# Antibody Fv design against a ribbon-helix-helix protein

The binder covers a largely helical surface of a ribbon-helix-helix domain-containing protein from Pseudomonadota, where hydrophobic side chains lie among glutamates and polar amides, bordered by loops. All structures and outcomes here are computed predictions about the interface, not measurements.

Target sequence: MTPFIQKYSVTLKGHRTSISLEPLFWDVLNHFAKNQKKALSTLISDIEEELLKSKSSANLSSFIRLYILQELLNHYPMNIKH

Starting design: VH: DVQLQESGPGLVKPSQSLSLTCSVTGYPESQFVLENWIRQFPGNKLEWMGYINGLSIKNYNPSLKNRVSITRDTSKNQFFLKLNSVTAEDTARYYCTRLERGSVYWGQGTLVTVSA VL: DIVMTQSQKFMSTSVGDRVSITCKASQNVGFILAWYQQKPGQSPKLLIYSASYRATGVPDRFTGSGSGTDFTLTINNMKSEDLADYFCQQSYSTPYTFGAGTKLELK

Heavy- and light-chain residues carry the prefixes H: and L:, while target residues have none. Numbering is sequential along each chain. Each candidate is built from, and compared with, the best design so far, and its replacements carry forward only where stated.

## Candidate 1

The replacements are H:Leu55Ser/H:Glu100His. H:Leu55, in CDR-H2, rests against Phe63, Leu66 and Tyr67, while H:Glu100 in CDR-H3 has no steady partner. The variant is predicted to leave the binder far less able to bind.

No reliable pose emerges, so its contacts are unknown. A small, polar serine plausibly covers the hydrophobic patch poorly, though the histidine may share responsibility.

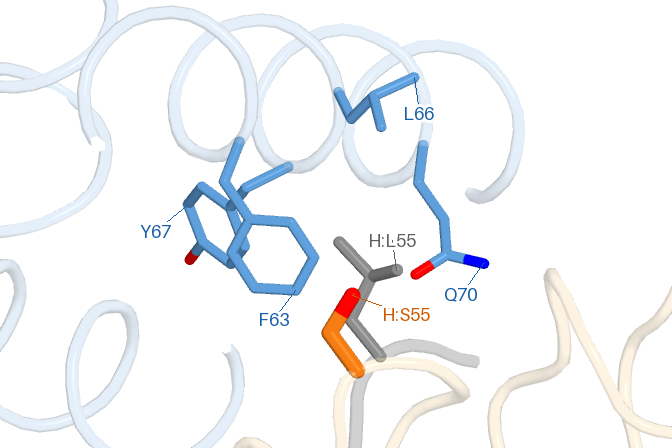
H:Leu55Ser is overlaid on the earlier pose, with the old side chain gray, the new one orange, and target Phe63, Leu66, Tyr67 and Gln70 blue. Dashes in these pictures mark polar contacts in a single prediction; the description keeps to bonds found in a majority of the models.

## Candidate 2

In H:Leu34Tyr/H:Asn53Asp/L:Tyr92Phe, the outgoing H:Leu34 touches Asn74, H:Asn53 hydrogen-bonds to Glu71, and L:Tyr92 lies against His31 and Asn35. The combination seems unfavorable to modelled binding.

H:Tyr34 gains a hydrogen bond to Glu71, but H:Tyr51 loses its own, and L:Phe92 lacks the earlier backbone bond to Asn35. H:Asp53 brings negative charge close to Glu71, a likely source of repulsion.

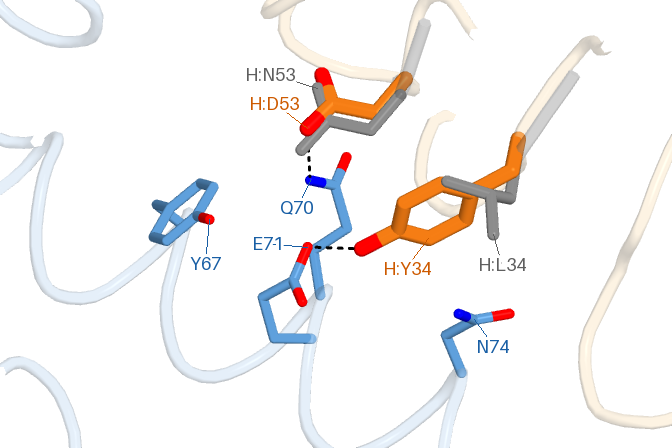
H:Asn53Asp/H:Leu34Tyr is shown with Tyr67, Gln70, Glu71 and Asn74.

## Candidate 3

H:Val33Leu/L:Thr94Ser alters a CDR-H1 valine that grazes Gln70 and Asn74, and a CDR-L3 threonine that hydrogen-bonds along Asn35, Gln36 and Lys37. With these changes, the binder is expected to bind more readily, and both carry forward.

H:Leu33 still only grazes the target. L:Ser94 keeps the backbone's bonds to Asn35 and Lys37 but loses those made by the threonine side chain. H:Tyr51 settles against Glu71 and H:Pro62 against Lys37, yet the contacts do not clearly explain the gain.

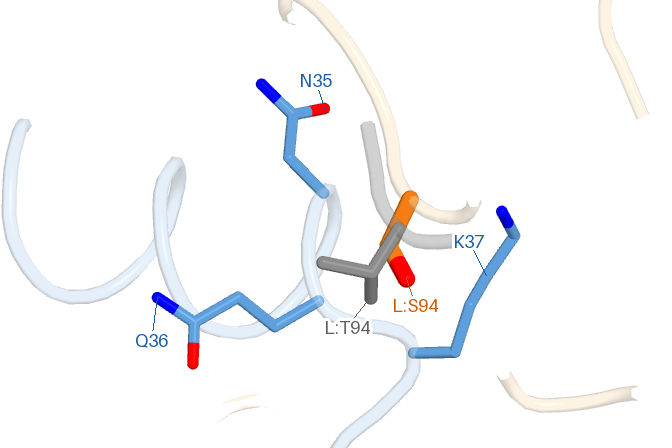
L:Thr94Ser is shown with Asn35, Gln36 and Lys37.

## Candidate 4

The replacements are H:Glu29Gln/H:Lys58Asp/L:Tyr92His. H:Glu29 has no steady contact, H:Lys58 forms a salt bridge with Glu50, and the L:Tyr92 backbone bonds to Asn35. This variant is predicted to be much less able to bind.

L:His92 preserves the backbone bond, but H:Asp58 gives up the salt bridge and sits near Asp46. Reversing the charge beside these acidic residues is probably the main cost.

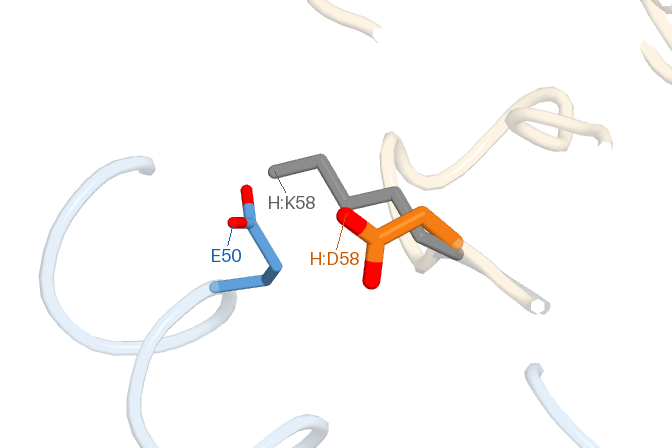
H:Lys58Asp is shown with Glu50.

## Candidate 5

In H:Leu33Gly/H:Gly54Asp/L:Ser50Asp, both outgoing heavy-chain residues brush Gln70, and L:Ser50 in CDR-L2 hydrogen-bonds to the His75 backbone. The set appears unfavorable to predicted binding.

L:Asp50 has no steady contact, and neither heavy-chain replacement adds one. H:Leu99 also leaves Asn74 and L:Tyr49 leaves Pro77, suggesting a looser hold on this end of the helix.

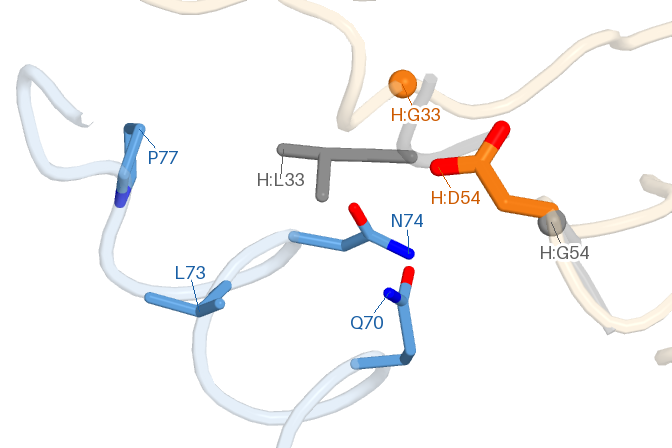
H:Leu33Gly/H:Gly54Asp is shown with Gln70, Leu73, Asn74 and Pro77.

## Candidate 6

H:Glu29Ile/H:Leu33Val changes a CDR-H1 glutamate with no steady partner and the leucine that skims Gln70 and Asn74. So altered, the binder is expected to bind less readily.

The new residues engage the target no more than the old. H:Asn53 loses packing against Gln70 while neighboring backbone gains bonds to it, leaving no clear explanation.

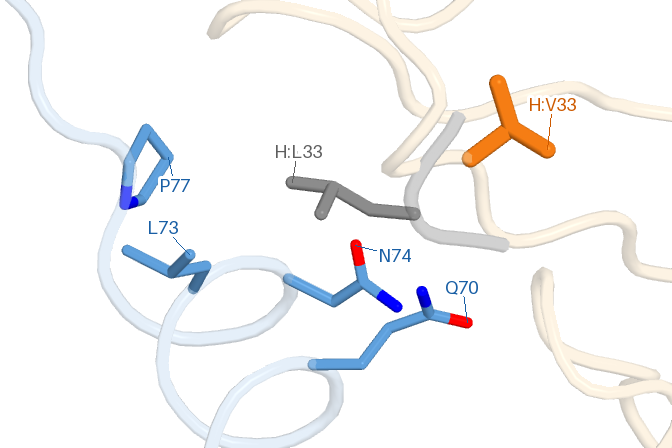
H:Leu33Val is shown with Gln70, Leu73, Asn74 and Pro77.

## Candidate 7

H:Tyr51His/H:Leu55Val/H:Asn59Leu lies wholly in CDR-H2. H:Tyr51 hydrogen-bonds to Glu71, H:Leu55 covers the hydrophobic patch and Gln70, and H:Asn59 meets Gln36. The variant is predicted to leave the binder less able to bind.

H:Leu59 still meets Gln36, but H:His51 loses Glu71, and H:Val55 keeps the patch without Gln70. Shorter side chains at both positions probably fall short of their partners.

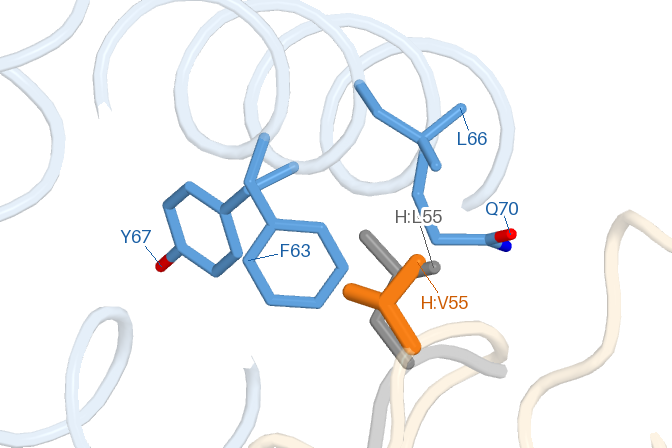
H:Leu55Val is shown with Phe63, Leu66, Tyr67 and Gln70.

## Candidate 8

The replacements are H:Ser30Gln/H:Leu33Val/H:Ser56Gly. H:Ser30 has no steady contact, H:Leu33 brushes Gln70 and Asn74, and H:Ser56 brushes Glu50. Together they seem unfavorable to computed binding.

The H:Val33 backbone gains a bond to Gln70 and little else changes, so contacts do not account for the decline. Glycine may make CDR-H2 too flexible.

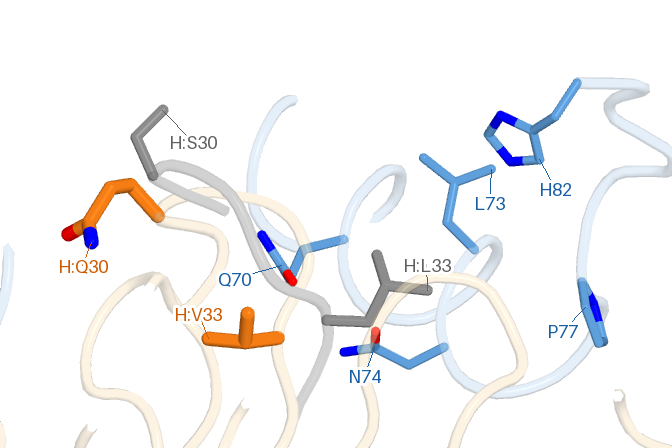
H:Leu33Val/H:Ser30Gln is shown with Gln70, Leu73, Asn74, Pro77 and His82.

## Candidate 9

H:Leu55Phe/H:Ser56Lys/L:Tyr49Asn replaces the leucine on the hydrophobic patch, the serine near Glu50, and a framework tyrosine resting on Pro77. The resulting binder is expected to bind far less readily.

H:Phe55 keeps the leucine's partners, H:Lys56 lies against Glu50 without a salt bridge, and L:Asn49 hardly reaches Pro77. Losing the ring against proline probably hurts, and the bulkier phenylalanine may fit poorly.

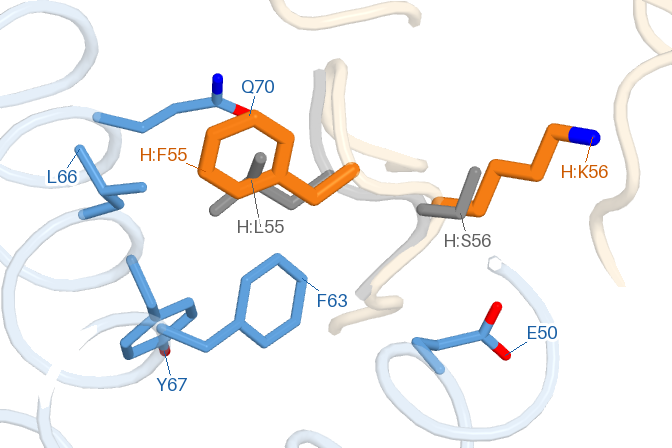
H:Leu55Phe/H:Ser56Lys is shown with Glu50, Phe63, Leu66, Tyr67 and Gln70.

## Candidate 10

In H:Leu99Val/L:Pro95Leu, the outgoing CDR-H3 leucine presses against Asn74 and the CDR-L3 proline skims Lys37. This variant is predicted to be less able to bind.

Neither new residue holds a contact, and L:Ser93 and L:Ser94 lose bonds to Lys37 and Asn35, respectively. Valine is probably too short, and the proline may help hold CDR-L3 in shape.

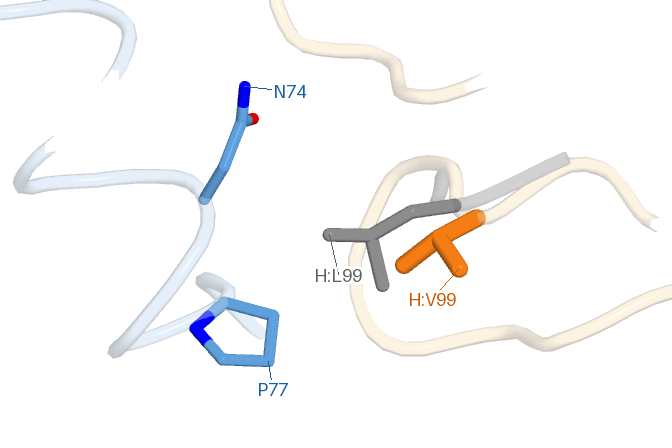
H:Leu99Val is shown with Asn74 and Pro77.

## Candidate 11

H:Tyr51His/H:Leu55Ile/H:Ser56Glu changes the tyrosine bonded to Glu71, the leucine on the hydrophobic patch and the serine near Glu50. The set appears highly unfavorable to predicted binding.

The complex cannot be modelled with confidence, so any explanation is tentative. H:Glu56 could repel Glu50, adding to the likely loss of the tyrosine's hydrogen bond.

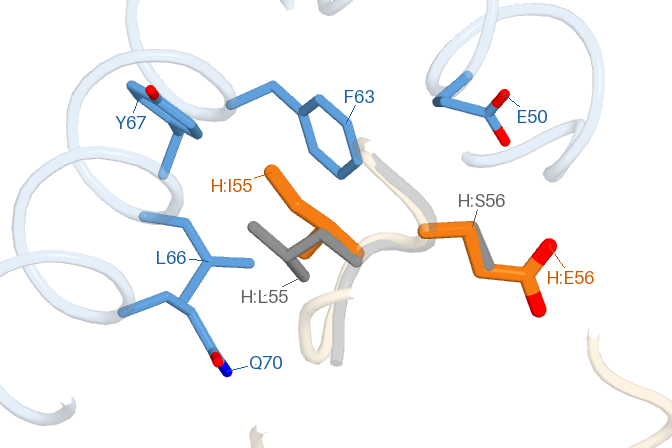
H:Leu55Ile/H:Ser56Glu is shown with Glu50, Phe63, Leu66, Tyr67 and Gln70.

## Candidate 12

H:Leu33Val/H:Gly54Ser involves residues that only brush Gln70, with the leucine also near Asn74. Carrying this pair, the binder is expected to bind less readily.

Contacts are essentially unchanged and offer no explanation. Every return to H:Val33 so far accompanies a predicted decline, hinting that leucine supports the loop, though the replacement is never tested alone.

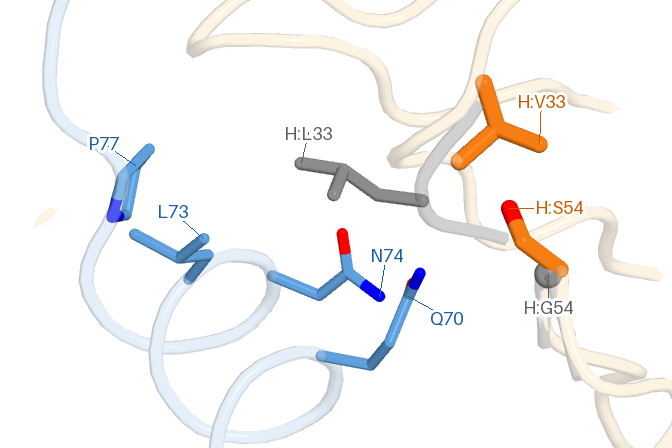
H:Leu33Val/H:Gly54Ser is shown with Gln70, Leu73, Asn74 and Pro77.

## Candidate 13

The replacements are H:Asn59Leu/L:Phe31Leu. H:Asn59 touches Gln36, and L:Phe31 in CDR-L1 touches Tyr76. The variant is predicted to leave the binder about as able to bind as before, and it is not kept.

H:Leu59 retains Gln36, while L:Leu31 loses Tyr76. New CDR-L3 contacts with Asn35 may offset this and the heavy-chain losses at Lys37, Lys38 and Glu71.

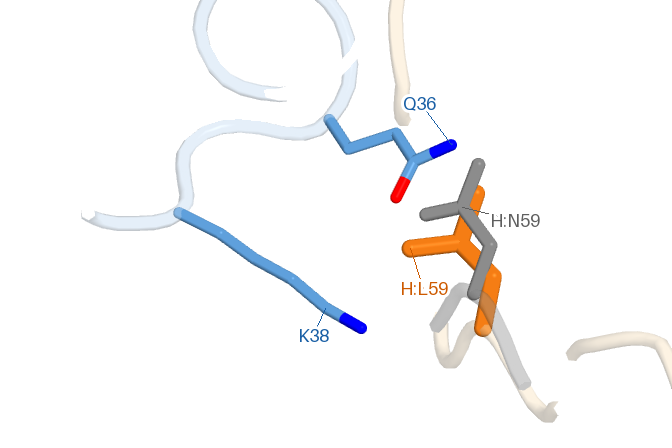
H:Asn59Leu is shown with Gln36 and Lys38.

## Candidate 14

H:Leu34Gly/H:Ser56Gly removes a side chain lying against Asn74 and another grazing Glu50. The pair seems unfavorable to modelled binding.

Both glycines make only glancing contact, and the H:Lys58 salt bridge to Glu50 disappears. Lost packing and more flexible loops probably outweigh new contacts between L:Ser93 and Asn35.

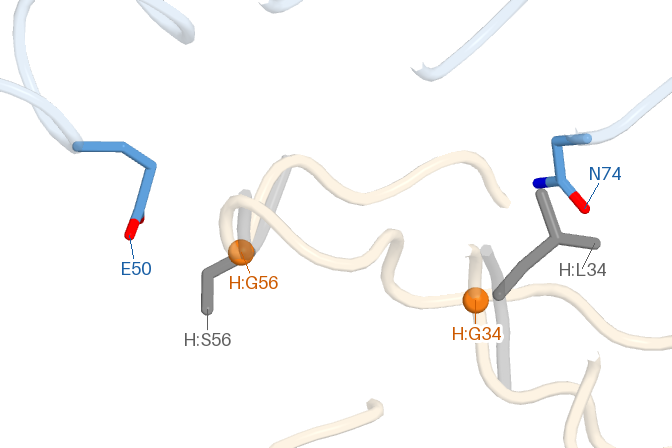
H:Leu34Gly/H:Ser56Gly is shown with Glu50 and Asn74.

## Candidate 15

In H:Ser56Gln/L:Tyr49Asn, the outgoing serine skims Glu50 and the tyrosine rests on Pro77. With these replacements, the binder is expected to bind less readily.

H:Gln56 reaches Glu50 and CDR-H1 gains contacts, but L:Asn49 again all but loses Pro77. Aromatic rings stack well on proline, which makes the missing tyrosine a likely cause.

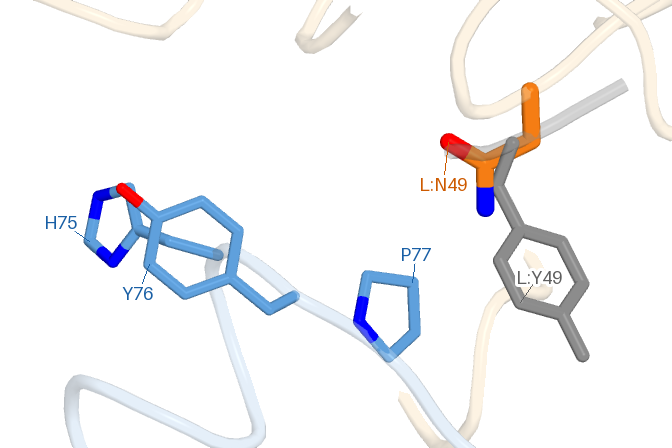
L:Tyr49Asn is shown with His75, Tyr76 and Pro77.

## Candidate 16

H:Asn53Asp/L:Tyr92Ile replaces the asparagine bonded to Glu71 and the tyrosine whose backbone bonds to Asn35. This variant is predicted to be far less able to bind.

H:Asp53 bonds to Gln70 but again crowds the like-charged Glu71. L:Ile92 loses the Asn35 bond, and H:Leu99 slips off Asn74. Charge repulsion probably combines with a weaker CDR-L3 hold.

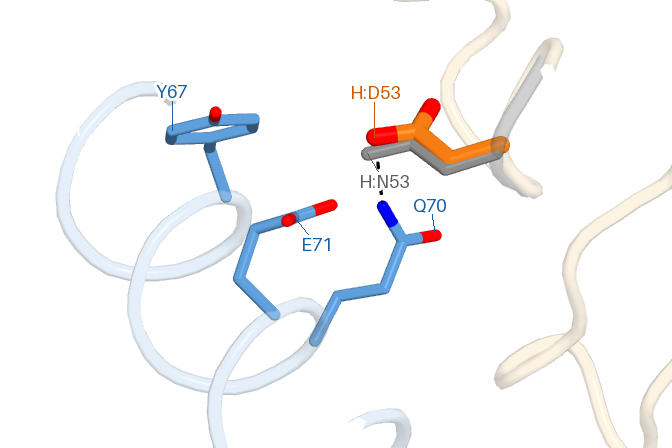
H:Asn53Asp is shown with Tyr67, Gln70 and Glu71.

## Candidate 17

The replacements are H:Leu33Pro/H:Leu55Ser/H:Arg101Gln. H:Leu33 grazes Gln70 and Asn74, H:Leu55 covers the hydrophobic patch, and H:Arg101 in CDR-H3 skims Met78 and Lys81. The combination appears unfavorable to computed binding.

H:Pro33 has no steady contact, and H:Ser55 keeps Phe63 but abandons Leu66 and Tyr67. New hydrogen bonds from H:Ser55 to Gln70 and from H:Gln101 to the Ile80 backbone apparently cannot make up for the lost hydrophobic contact.

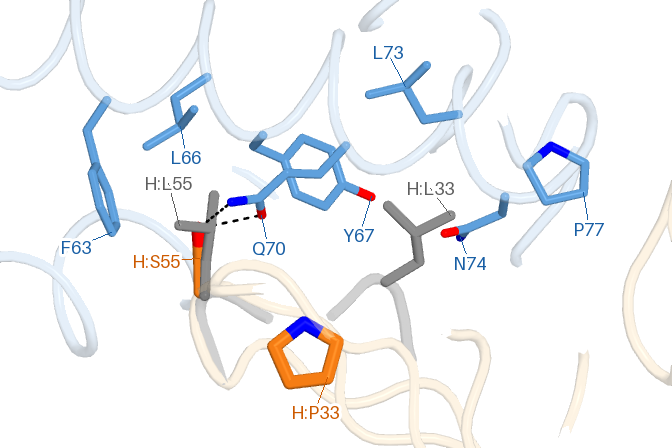
H:Leu55Ser/H:Leu33Pro is shown with Phe63, Leu66, Tyr67, Gln70, Leu73, Asn74 and Pro77.

## Candidate 18

H:Pro28Glu/H:Asn53Arg/H:Ser56Val changes a CDR-H1 proline with no steady contact, the asparagine bonded to Glu71, and the serine skimming Glu50. So modified, the binder is expected to bind more readily, and all three carry forward.

The pose shifts. H:Arg53 forms a salt bridge with Glu71 and lies against Tyr67, H:Val56 nestles among Glu49, Glu50 and Lys53, and H:Glu28 stays out of contact. H:Gln31 and H:Phe32 move onto the hydrophobic patch, while H:Tyr51 leaves Glu71 and H:Leu34 leaves Asn74. Complementary charge and new packing plausibly explain the gain, though no replacement is isolated.

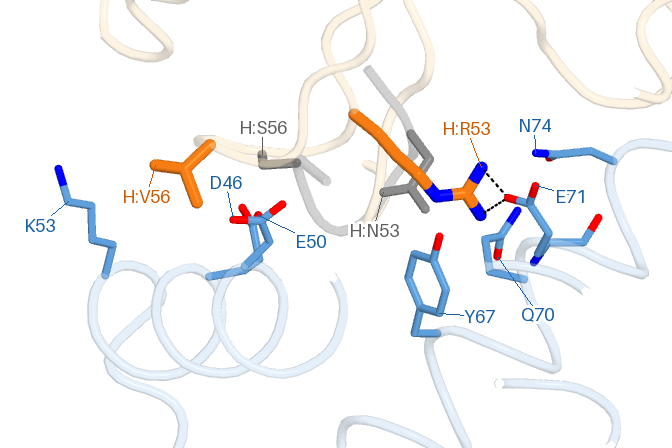
H:Asn53Arg/H:Ser56Val is shown with Asp46, Glu50, Lys53, Tyr67, Gln70, Glu71 and Asn74.

## Final design

Candidate 18 is the best overall, combining H:Pro28Glu/H:Val33Leu/H:Asn53Arg/H:Ser56Val/L:Thr94Ser. Its interface is confidently modelled, and its predicted binding is far better than that of the starting design.

Final sequence: VH: DVQLQESGPGLVKPSQSLSLTCSVTGYEESQFLLENWIRQFPGNKLEWMGYIRGLVIKNYNPSLKNRVSITRDTSKNQFFLKLNSVTAEDTARYYCTRLERGSVYWGQGTLVTVSA VL: DIVMTQSQKFMSTSVGDRVSITCKASQNVGFILAWYQQKPGQSPKLLIYSASYRATGVPDRFTGSGSGTDFTLTINNMKSEDLADYFCQQSYSSPYTFGAGTKLELK

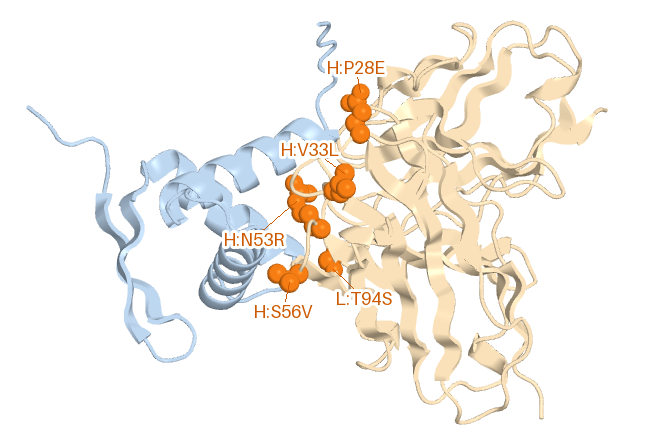
The final complex has the target in pale blue and the binder in pale orange, with side chains that differ from the start as orange spheres.

## What the target wants from a binder

The predictions favor hydrophobic cover over Phe63, Leu66 and Tyr67. H:Leu55 provides it in the earlier pose, where every candidate replacing it fares worse. In the final pose H:Phe32 takes over, helped by H:Gln31 and H:Ile57, while H:Leu55 and the compact, nonpolar H:Val56 lie against Glu50 and Lys53.

Near the target's acidic residues, the models prefer arginine at H:53, facing Glu71, and lysine over aspartate at H:58, although the final design lacks the Glu50 salt bridge. At the edges they favor a leucine at H:99 that reaches Asn74, an aromatic L:49 on Pro77, and a serine at L:50 bonded to the His75 backbone. CDR-L3 holds Asn35 through Lys37, largely by hydrogen bonds, with L:Tyr92, L:Ser93 and L:Ser94.

These preferences are inferred from combined replacements. The predictions argue against acidic side chains at H:53, H:56 and H:58, against glycine in place of H:Leu33, H:Leu34 or the residue at H:56, and against trading hydrophobic packing for extra hydrogen bonds.